Client: The target is a BON domain-containing protein from Bacteriovorax: MSERNIVIRSNEQVRKEIYKAVGEESGIDVHVHDGIVRLTGVVDTEESLDFIESTIRELPGVDDVENELTVKIVQ

The starting binder is a nanobody: QVQLVESGGGLVQAGDSLRLSCAASGRTSSLIIMGWFRQAPGKERERVASILLKLGVTDYADSVKGRFTISRDNAKRTLYLQMNTLKPEDTAVYYCAAINTKGEMYWGQGTQVTVSS

Backbone model:
């Protein structure tokens, strides 16, 4: 039986990995402090907010996500 | 810009396995996350599984953890959901979903999975 390795990562390392995943030129801004990831930017639906947050939360080194993404109101 | 087409649904017995496929076409290089959602009659659509495409990090709803596995083929054009040990409460329309770098979300039309006891 194996367990997931516990990985301790710096704020900068976590931030870099998130940007690698979402793209540095995306409309999503990433700030990391003490393992807390704050996401800002605009997405098109509430389901998008949850989808992004839940997936980023599983990244090693992420203790919590402060999801400040906003939903684009008109399309 | 992105089209998603699910396949692999059907009627199975409790305890059976089923594999869903989602073919992605169009502007797929901008996609950052893909996943599976499901909606049972009278319920809100819920996230089942997701994958962060470039890093391969996966996430699962508690109700399917240990039974379902999300994956992609090497060409990164097809998303899979392997569903093992199916239960009647897994009965739903399953949707493939994706988000691009602009936060735009795309949906397939869904595939029905029915699990009889």
């Amino acid at each position: 039986m194996s367990e997931r390795n516990i990985v301790i990562r710096s704020n900068e390392q976590v931030r870099k990995e998130i940007y690698k995943a979402v793209g540095e030129e995306s409309g999503i801004d990433v700030h990391v402090h003490d393992g807390i990831v704050r996401l800002t930017g605009v997405v098109d639906t509430e389901e998008s907010l949850d989808f992004i947050e839940s997936t980023i939360r599983e990244l090693p080194g992420v203790d919590d996500v402060e999801n400040e993404l906003t939903v684009k109101i008109v399309q | 810009q992105v089209q998603l087409v699910e396949s692999g649904g059907g009627l199975v017995q409790a305890g059976d396995s089923l594999r869903l496929s989602c073919a992605a076409s169009g502007r797929t290089s901008s996609l950052i996350i893909m996943g599976w959602f499901r909606q049972a009659p009278g319920k809100e659509r819920e996230r089942v599984a997701s994958i962060l495409l470039k890093l391969g990090v996966t996430d699962y709803a508690d109700s399917v953890k240990g039974r379902f596995t999300i994956s992609r083929d090497n060409a990164k054009r097809t998303l899979y959901l392997q569903m093992n040990t199916l239960k009647p409460e897994d009965t739903a329309v399953y949707y493939c979903a994706a988000i691009n770098t602009k936060g735009e979300m795309y949906w397939g039309q869904g595939t029905q999975v029915t699990v009889s006891s």

Where is the site?

Consultant: It covers the target's helical residues Lys20 to Val22 and much of Glu47 to Glu58, along with loop residues Gly23 to Ser26, Asp44, Thr45 and Leu59. Numbering is sequential along each chain, with no antibody scheme. All structures and binding changes here are computed, not measured in the lab. The starting nanobody has no dependable predicted pose, and it is the parent until a replacement beats it.

Client: Trial 1 is p.Ser50Thr, in the binder's CDR2. What happens?

Consultant: Without a settled pose, Ser50 has no assignable partners. Threonine scores below the parent. It adds a methyl group, but the pose stays uncertain, so the cause is unclear.

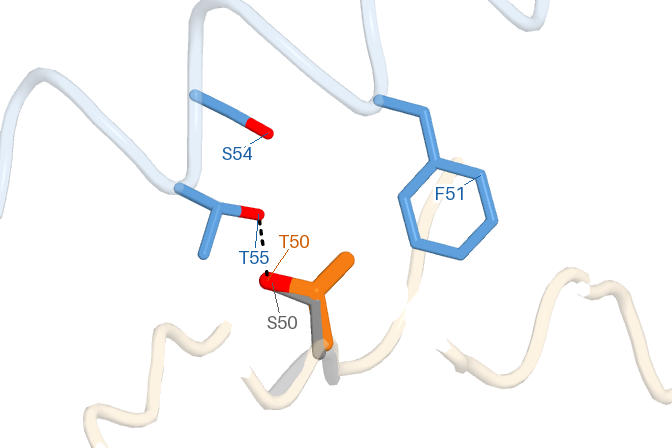
The p.Ser50Thr replacement near target Phe51, Ser54 and Thr55, with the old side chain gray, the new one orange and target residues blue. Here and below, any dashes link polar atoms that lie close in one sampled model; only those that persist from model to model count as bonds in the text.

Client: What about p.Thr101Ser, in CDR3, for trial 2?

Consultant: Thr101's contacts are also unknown. Removing its methyl group leaves the prediction essentially unchanged and the pose unresolved.

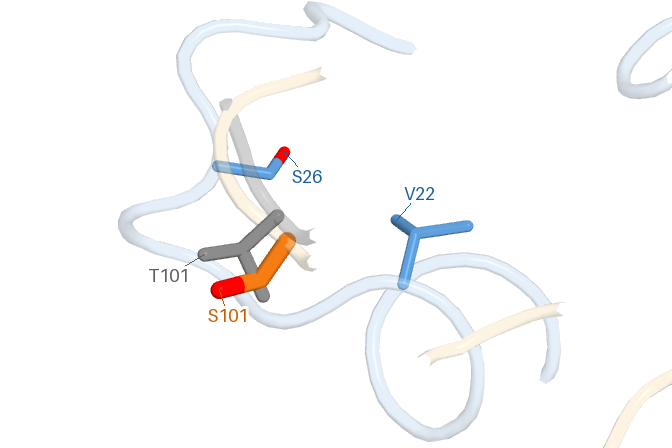
The p.Thr101Ser replacement with target Val22 and Ser26.

Client: Trial 3 puts p.Gly103His in the same loop.

Consultant: Gly103 cannot be placed reliably against the target. Histidine is predicted to impair binding. The loop may need glycine's flexibility, though there is still no firm pose to check.

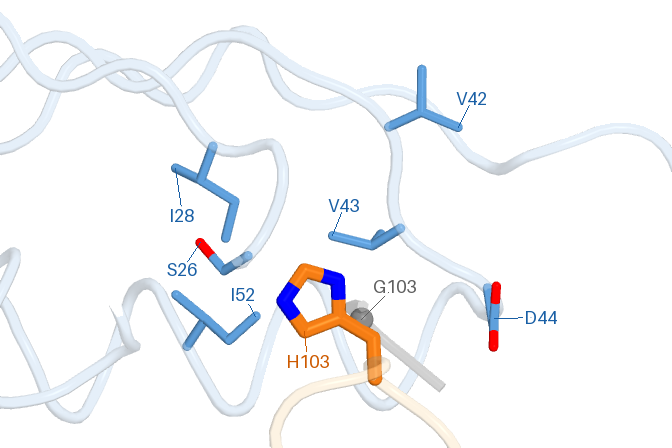
The p.Gly103His replacement with target residues including Ser26, Asp44 and Ile52.

Client: How does p.Gly35Ile, in CDR1, fare in trial 4?

Consultant: Gly35 has no established contacts, and isoleucine comes out behind in the prediction. The pose remains doubtful, so crowding by the added side chain is only a guess.

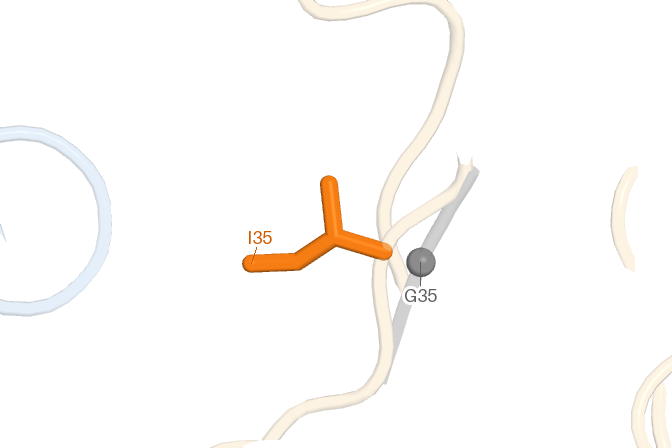
The p.Gly35Ile replacement, with the old binder laid onto the new pose and no target residue close enough to draw.

Client: And p.Ile51Ser, in CDR2, for trial 5?

Consultant: What the binder's Ile51 touches is uncertain. Serine scores about level with the parent, and the much smaller, polar side chain brings no clearer pose.

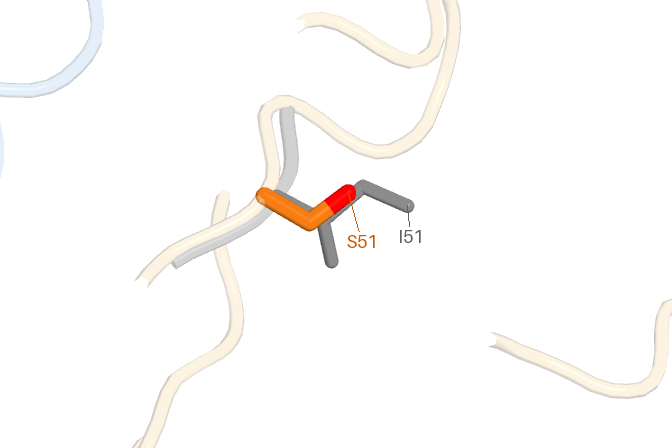
The p.Ile51Ser replacement, with no target residue close enough to draw.

Client: Trial 6 returns to binder position 50 with p.Ser50Trp.

Consultant: Ser50 still has no defined partners. Tryptophan is a predicted loss, again without a trustworthy pose. Both replacements here are larger than serine, so room may be limited.

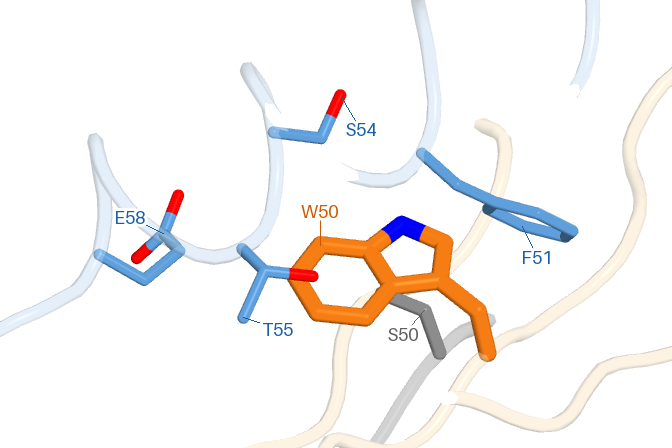
The p.Ser50Trp replacement with target Phe51, Ser54, Thr55 and Glu58.

Client: What does p.Gly35Leu do in trial 7?

Consultant: Gly35's surroundings remain undefined, and leucine scores below the parent. The pose is no firmer. With isoleucine also behind, I infer that bulk suits this position poorly.

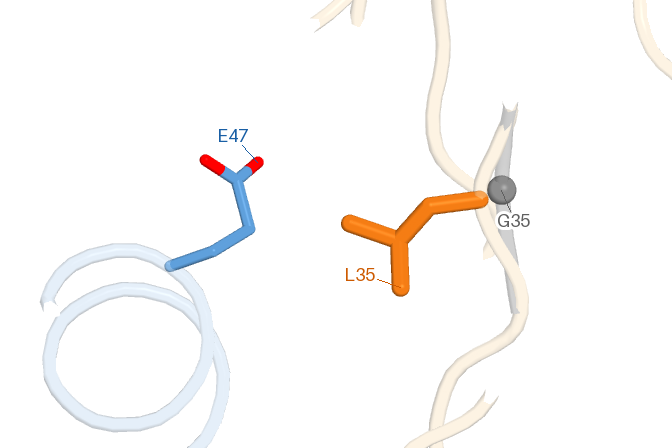
The p.Gly35Leu replacement with target Glu47, the old binder laid onto the new pose.

Client: Trial 8 is p.Ile32Thr, in CDR1.

Consultant: Ile32 has no contacts that can be trusted. Threonine is predicted to improve binding, and this design becomes the parent. A credible pose appears, with Thr32 resting against target Ala21 and hydrogen bonding to its backbone. Threonine keeps isoleucine's branched shape while adding a hydroxyl, which probably helps anchor the loop.

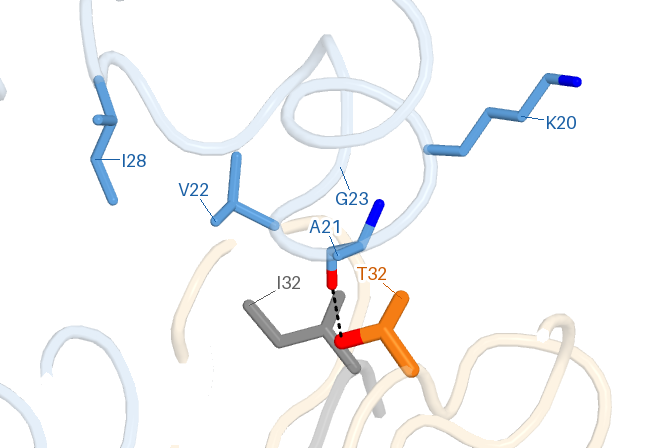
The p.Ile32Thr replacement with target Lys20, Ala21, Val22 and Gly23.

Client: What about p.Asp59Ser, in CDR2, for trial 9?

Consultant: Asp59 lies against target Ser54 and Glu58, putting its negative charge close to the glutamate's. Serine comes out ahead in the prediction and is carried forward. It hydrogen bonds to the backbone of target Ser54. Relief from charge repulsion probably contributes, and the new bond may too.

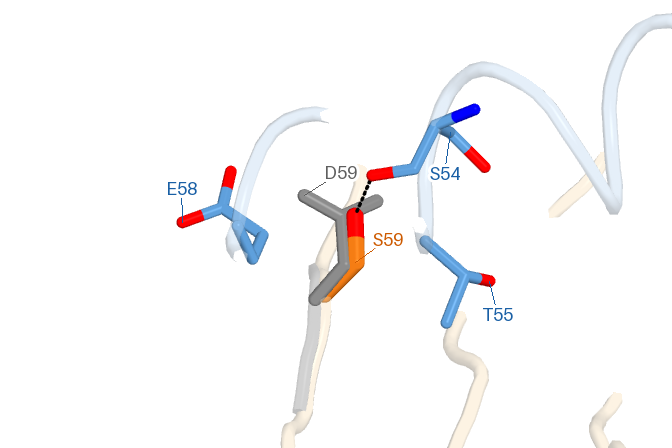
The p.Asp59Ser replacement with target Ser54, Thr55 and Glu58.

Client: Trial 10 makes p.Leu52Gln, also in CDR2.

Consultant: Leu52 rests on target Ala21. Glutamine is a predicted gain and joins the parent. It keeps that contact, reaches target Thr55 and hydrogen bonds to Ala21's backbone, which leucine's side chain cannot do.

The neighbors adjust as well. Binder Val57 meets target Leu59, and Ser59 settles against target Ser54. Meanwhile Thr32 gives up its bond to Ala21, Ser50 its bond to target Thr55, and Ile33 its contact with target Ile52. The amide plausibly helps, but within a wider rearrangement.

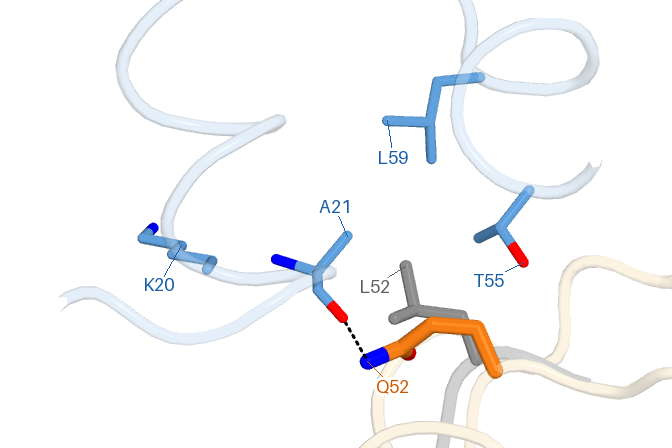
The p.Leu52Gln replacement with target Lys20, Ala21, Thr55 and Leu59.

Client: Trial 11 applies p.Thr101Ser to this parent. What happens now?

Consultant: Thr101 forms a backbone-to-backbone hydrogen bond with target Ser26. The prediction hardly moves, so threonine stays. Serine makes the same bond, as expected for a contact that uses neither side chain.

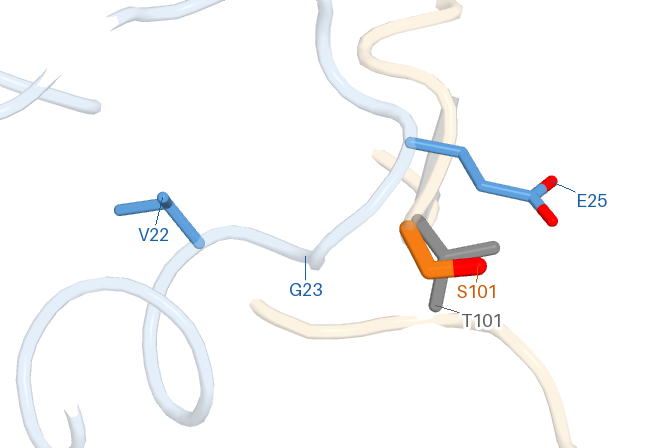
The p.Thr101Ser replacement with target Val22, Gly23 and Glu25.

Client: And p.Leu55Asp, in CDR2, for trial 12?

Consultant: Leu55 only grazes target Glu17, Ala21 and Leu59. Aspartate scores far below the parent. Its negative charge sits near Glu17, so repulsion is a likely cause. Binder Gln52 also loses its bond to Ala21, and hydrogen bonds gained by binder Thr32, Ser50 and Ser59 do not compensate. Even a lightly touching position can be sensitive to charge.

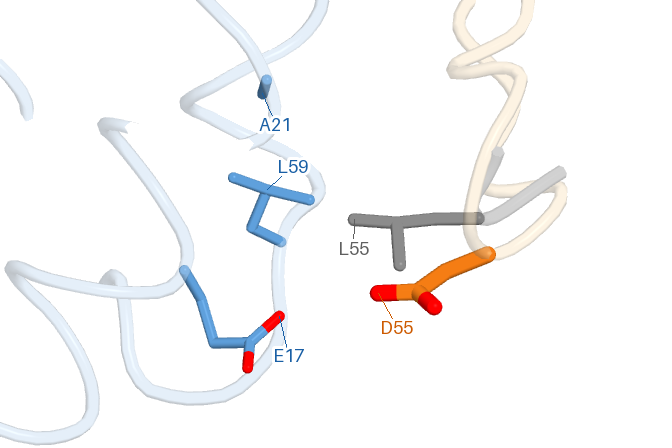
The p.Leu55Asp replacement with target Glu17, Ala21 and Leu59.

Client: Trial 13 is p.Ile33Leu, in CDR1.

Consultant: Ile33 sits against target Phe51 and Thr55. Leucine brings a large predicted loss and is not kept. It retains both contacts and adds target Ile52, so the contacts do not explain the result. Isoleucine's branching close to the backbone may matter for the local shape.

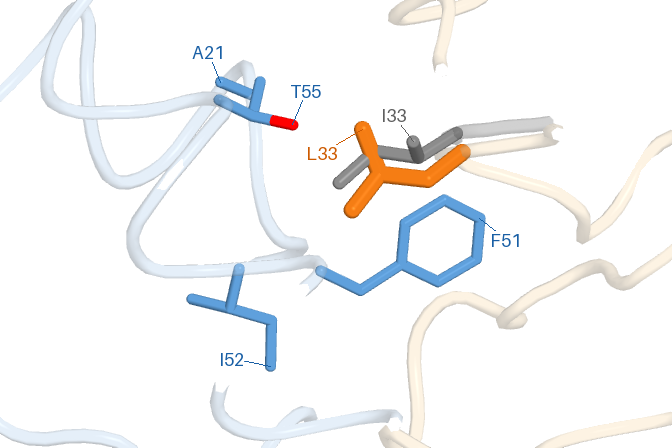
The p.Ile33Leu replacement with target Ala21, Phe51, Ile52 and Thr55.

Client: How does p.Ser59Phe fare in trial 14?

Consultant: The binder's Ser59 lies against target Ser54. Phenylalanine comes out far behind in the prediction. It still touches Ser54, and binder Arg47 gains a hydrogen bond to the backbone of target Asp50, but binder Val57 loses target Leu59. The ring may be too bulky for this polar spot, where neutral serine also beats charged aspartate.

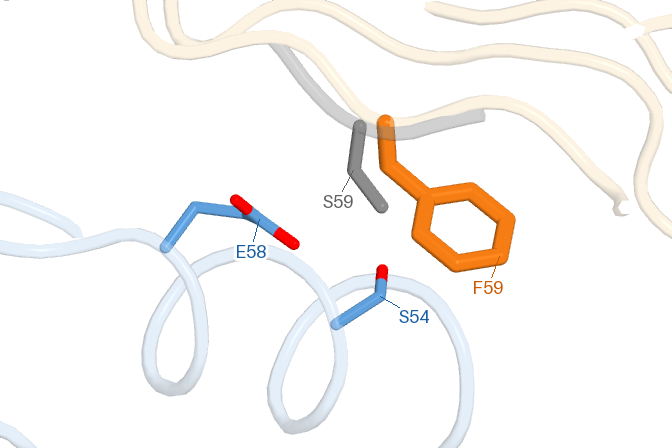
The p.Ser59Phe replacement with target Ser54 and Glu58.

Client: Trial 15 brings p.Ile99Phe, in CDR3.

Consultant: Ile99 contacts target Ser48, Phe51 and Ile52. Phenylalanine scores above the parent and is carried forward. It holds those contacts and extends to target Val22 and Ser26, so the ring probably fills this largely hydrophobic patch more fully. Binder Thr32 now lies against Val22 and bonds to its backbone, and Thr101 adds a backbone-to-backbone bond with target Glu25. Binder Val57 loses target Leu59 here too, so that contact looks dispensable.

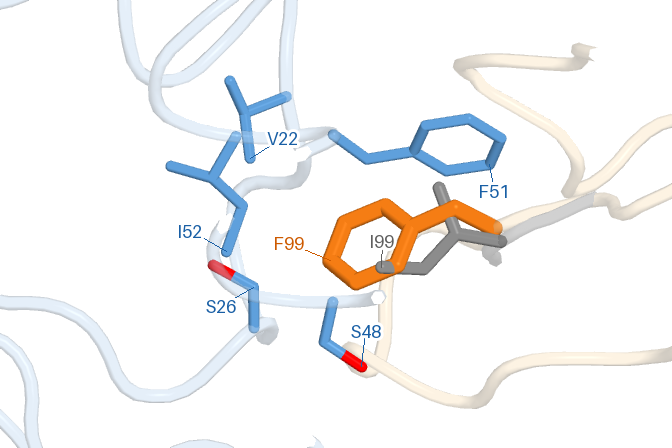
The p.Ile99Phe replacement with target Val22, Ser26, Ser48, Phe51 and Ile52.

Client: What does p.Gln52Tyr do in trial 16?

Consultant: Gln52 bonds to the backbone of target Ala21 and touches Ala21 and Thr55. Tyrosine is about even with it in the prediction, so glutamine remains. Tyr52 hydrogen bonds to target Glu17 and lies against Glu17, Ala21 and Leu59. Binder Thr32 shifts from target Val22 back to Ala21, Arg47 forms a salt bridge with target Asp50, and Phe99 loses target Ser26. These exchanges seem to cancel.

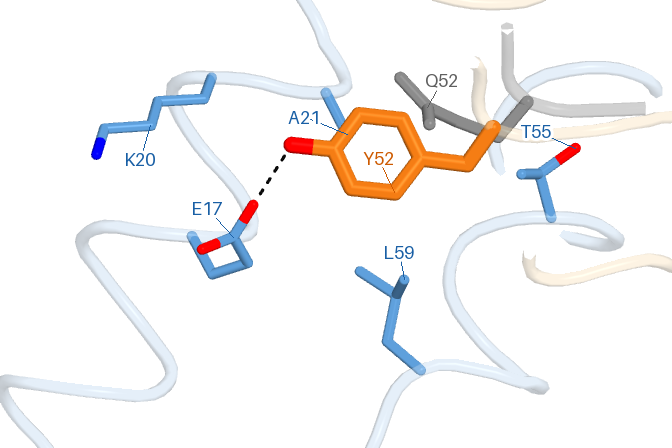
The p.Gln52Tyr replacement with target Glu17, Ala21, Thr55 and Leu59.

Client: And p.Phe99Tyr, in trial 17?

Consultant: Phe99 touches target Val22, Ser26, Ser48, Phe51 and Ile52. Tyrosine makes no appreciable predicted difference, and phenylalanine stays. The new ring keeps all those contacts except Ser26, which suggests that the ring does the work and the hydroxyl adds little.

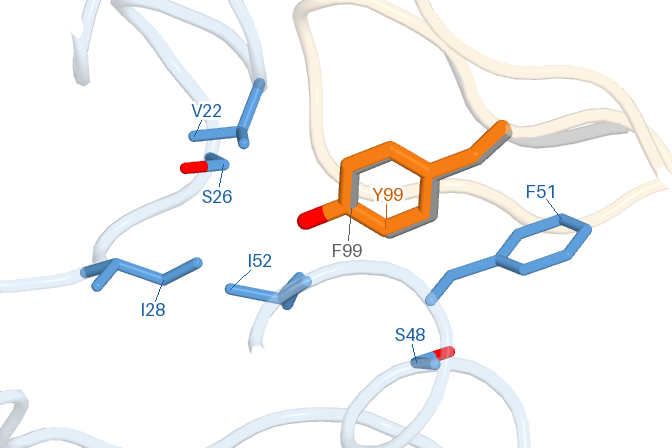
The p.Phe99Tyr replacement with target Val22, Ser26, Ser48, Phe51 and Ile52.

Client: Which design is best overall?

Consultant: The one from trial 15, carrying p.Ile32Thr, p.Leu52Gln, p.Asp59Ser and p.Ile99Phe. It scores far above the start, and its interface is predicted with confidence. Its sequence is: QVQLVESGGGLVQAGDSLRLSCAASGRTSSLTIMGWFRQAPGKERERVASIQLKLGVTSYADSVKGRFTISRDNAKRTLYLQMNTLKPEDTAVYYCAAFNTKGEMYWGQGTQVTVSS

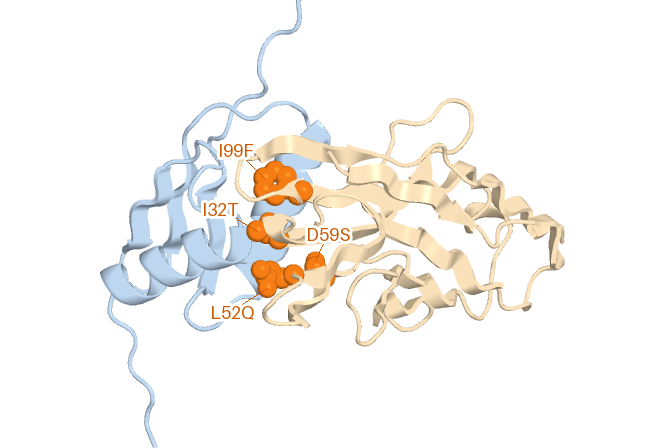
The whole final complex, with the target pale blue, the binder pale orange and side chains that differ from the start as orange spheres.

Client: What does this target want from a binder?

Consultant: The predictions favor a hydrophobic center with polar anchors around it. Target Phe51 is the hub, met by binder Ile33, Phe37, Arg47, Ser50, Ala97, Phe99 and Met105. Binder position 99 does best with an aromatic ring, either phenylalanine or tyrosine, and position 33 prefers isoleucine to leucine.

Near target Ala21 and Val22, the favored binder side chains can hydrogen bond: threonine at 32, and glutamine or tyrosine at 52. Position 59 suits a small, neutral residue. Position 101 binds the target's Glu25 and Ser26 through its backbone, with threonine and serine faring alike where compared. In the model, binder framework residue Arg45 forms a salt bridge with target Glu47, which Phe37 and Trp107 also touch, though no trial tests these.

The predictions argue against negative charge at binder positions 55 and 59, near target Glu17 and Glu58, and against a bulky ring at 59. They also disfavor the larger residues tried at binder Gly35, Ser50 and Gly103, though that evidence is weaker because it comes from designs without a reliable pose.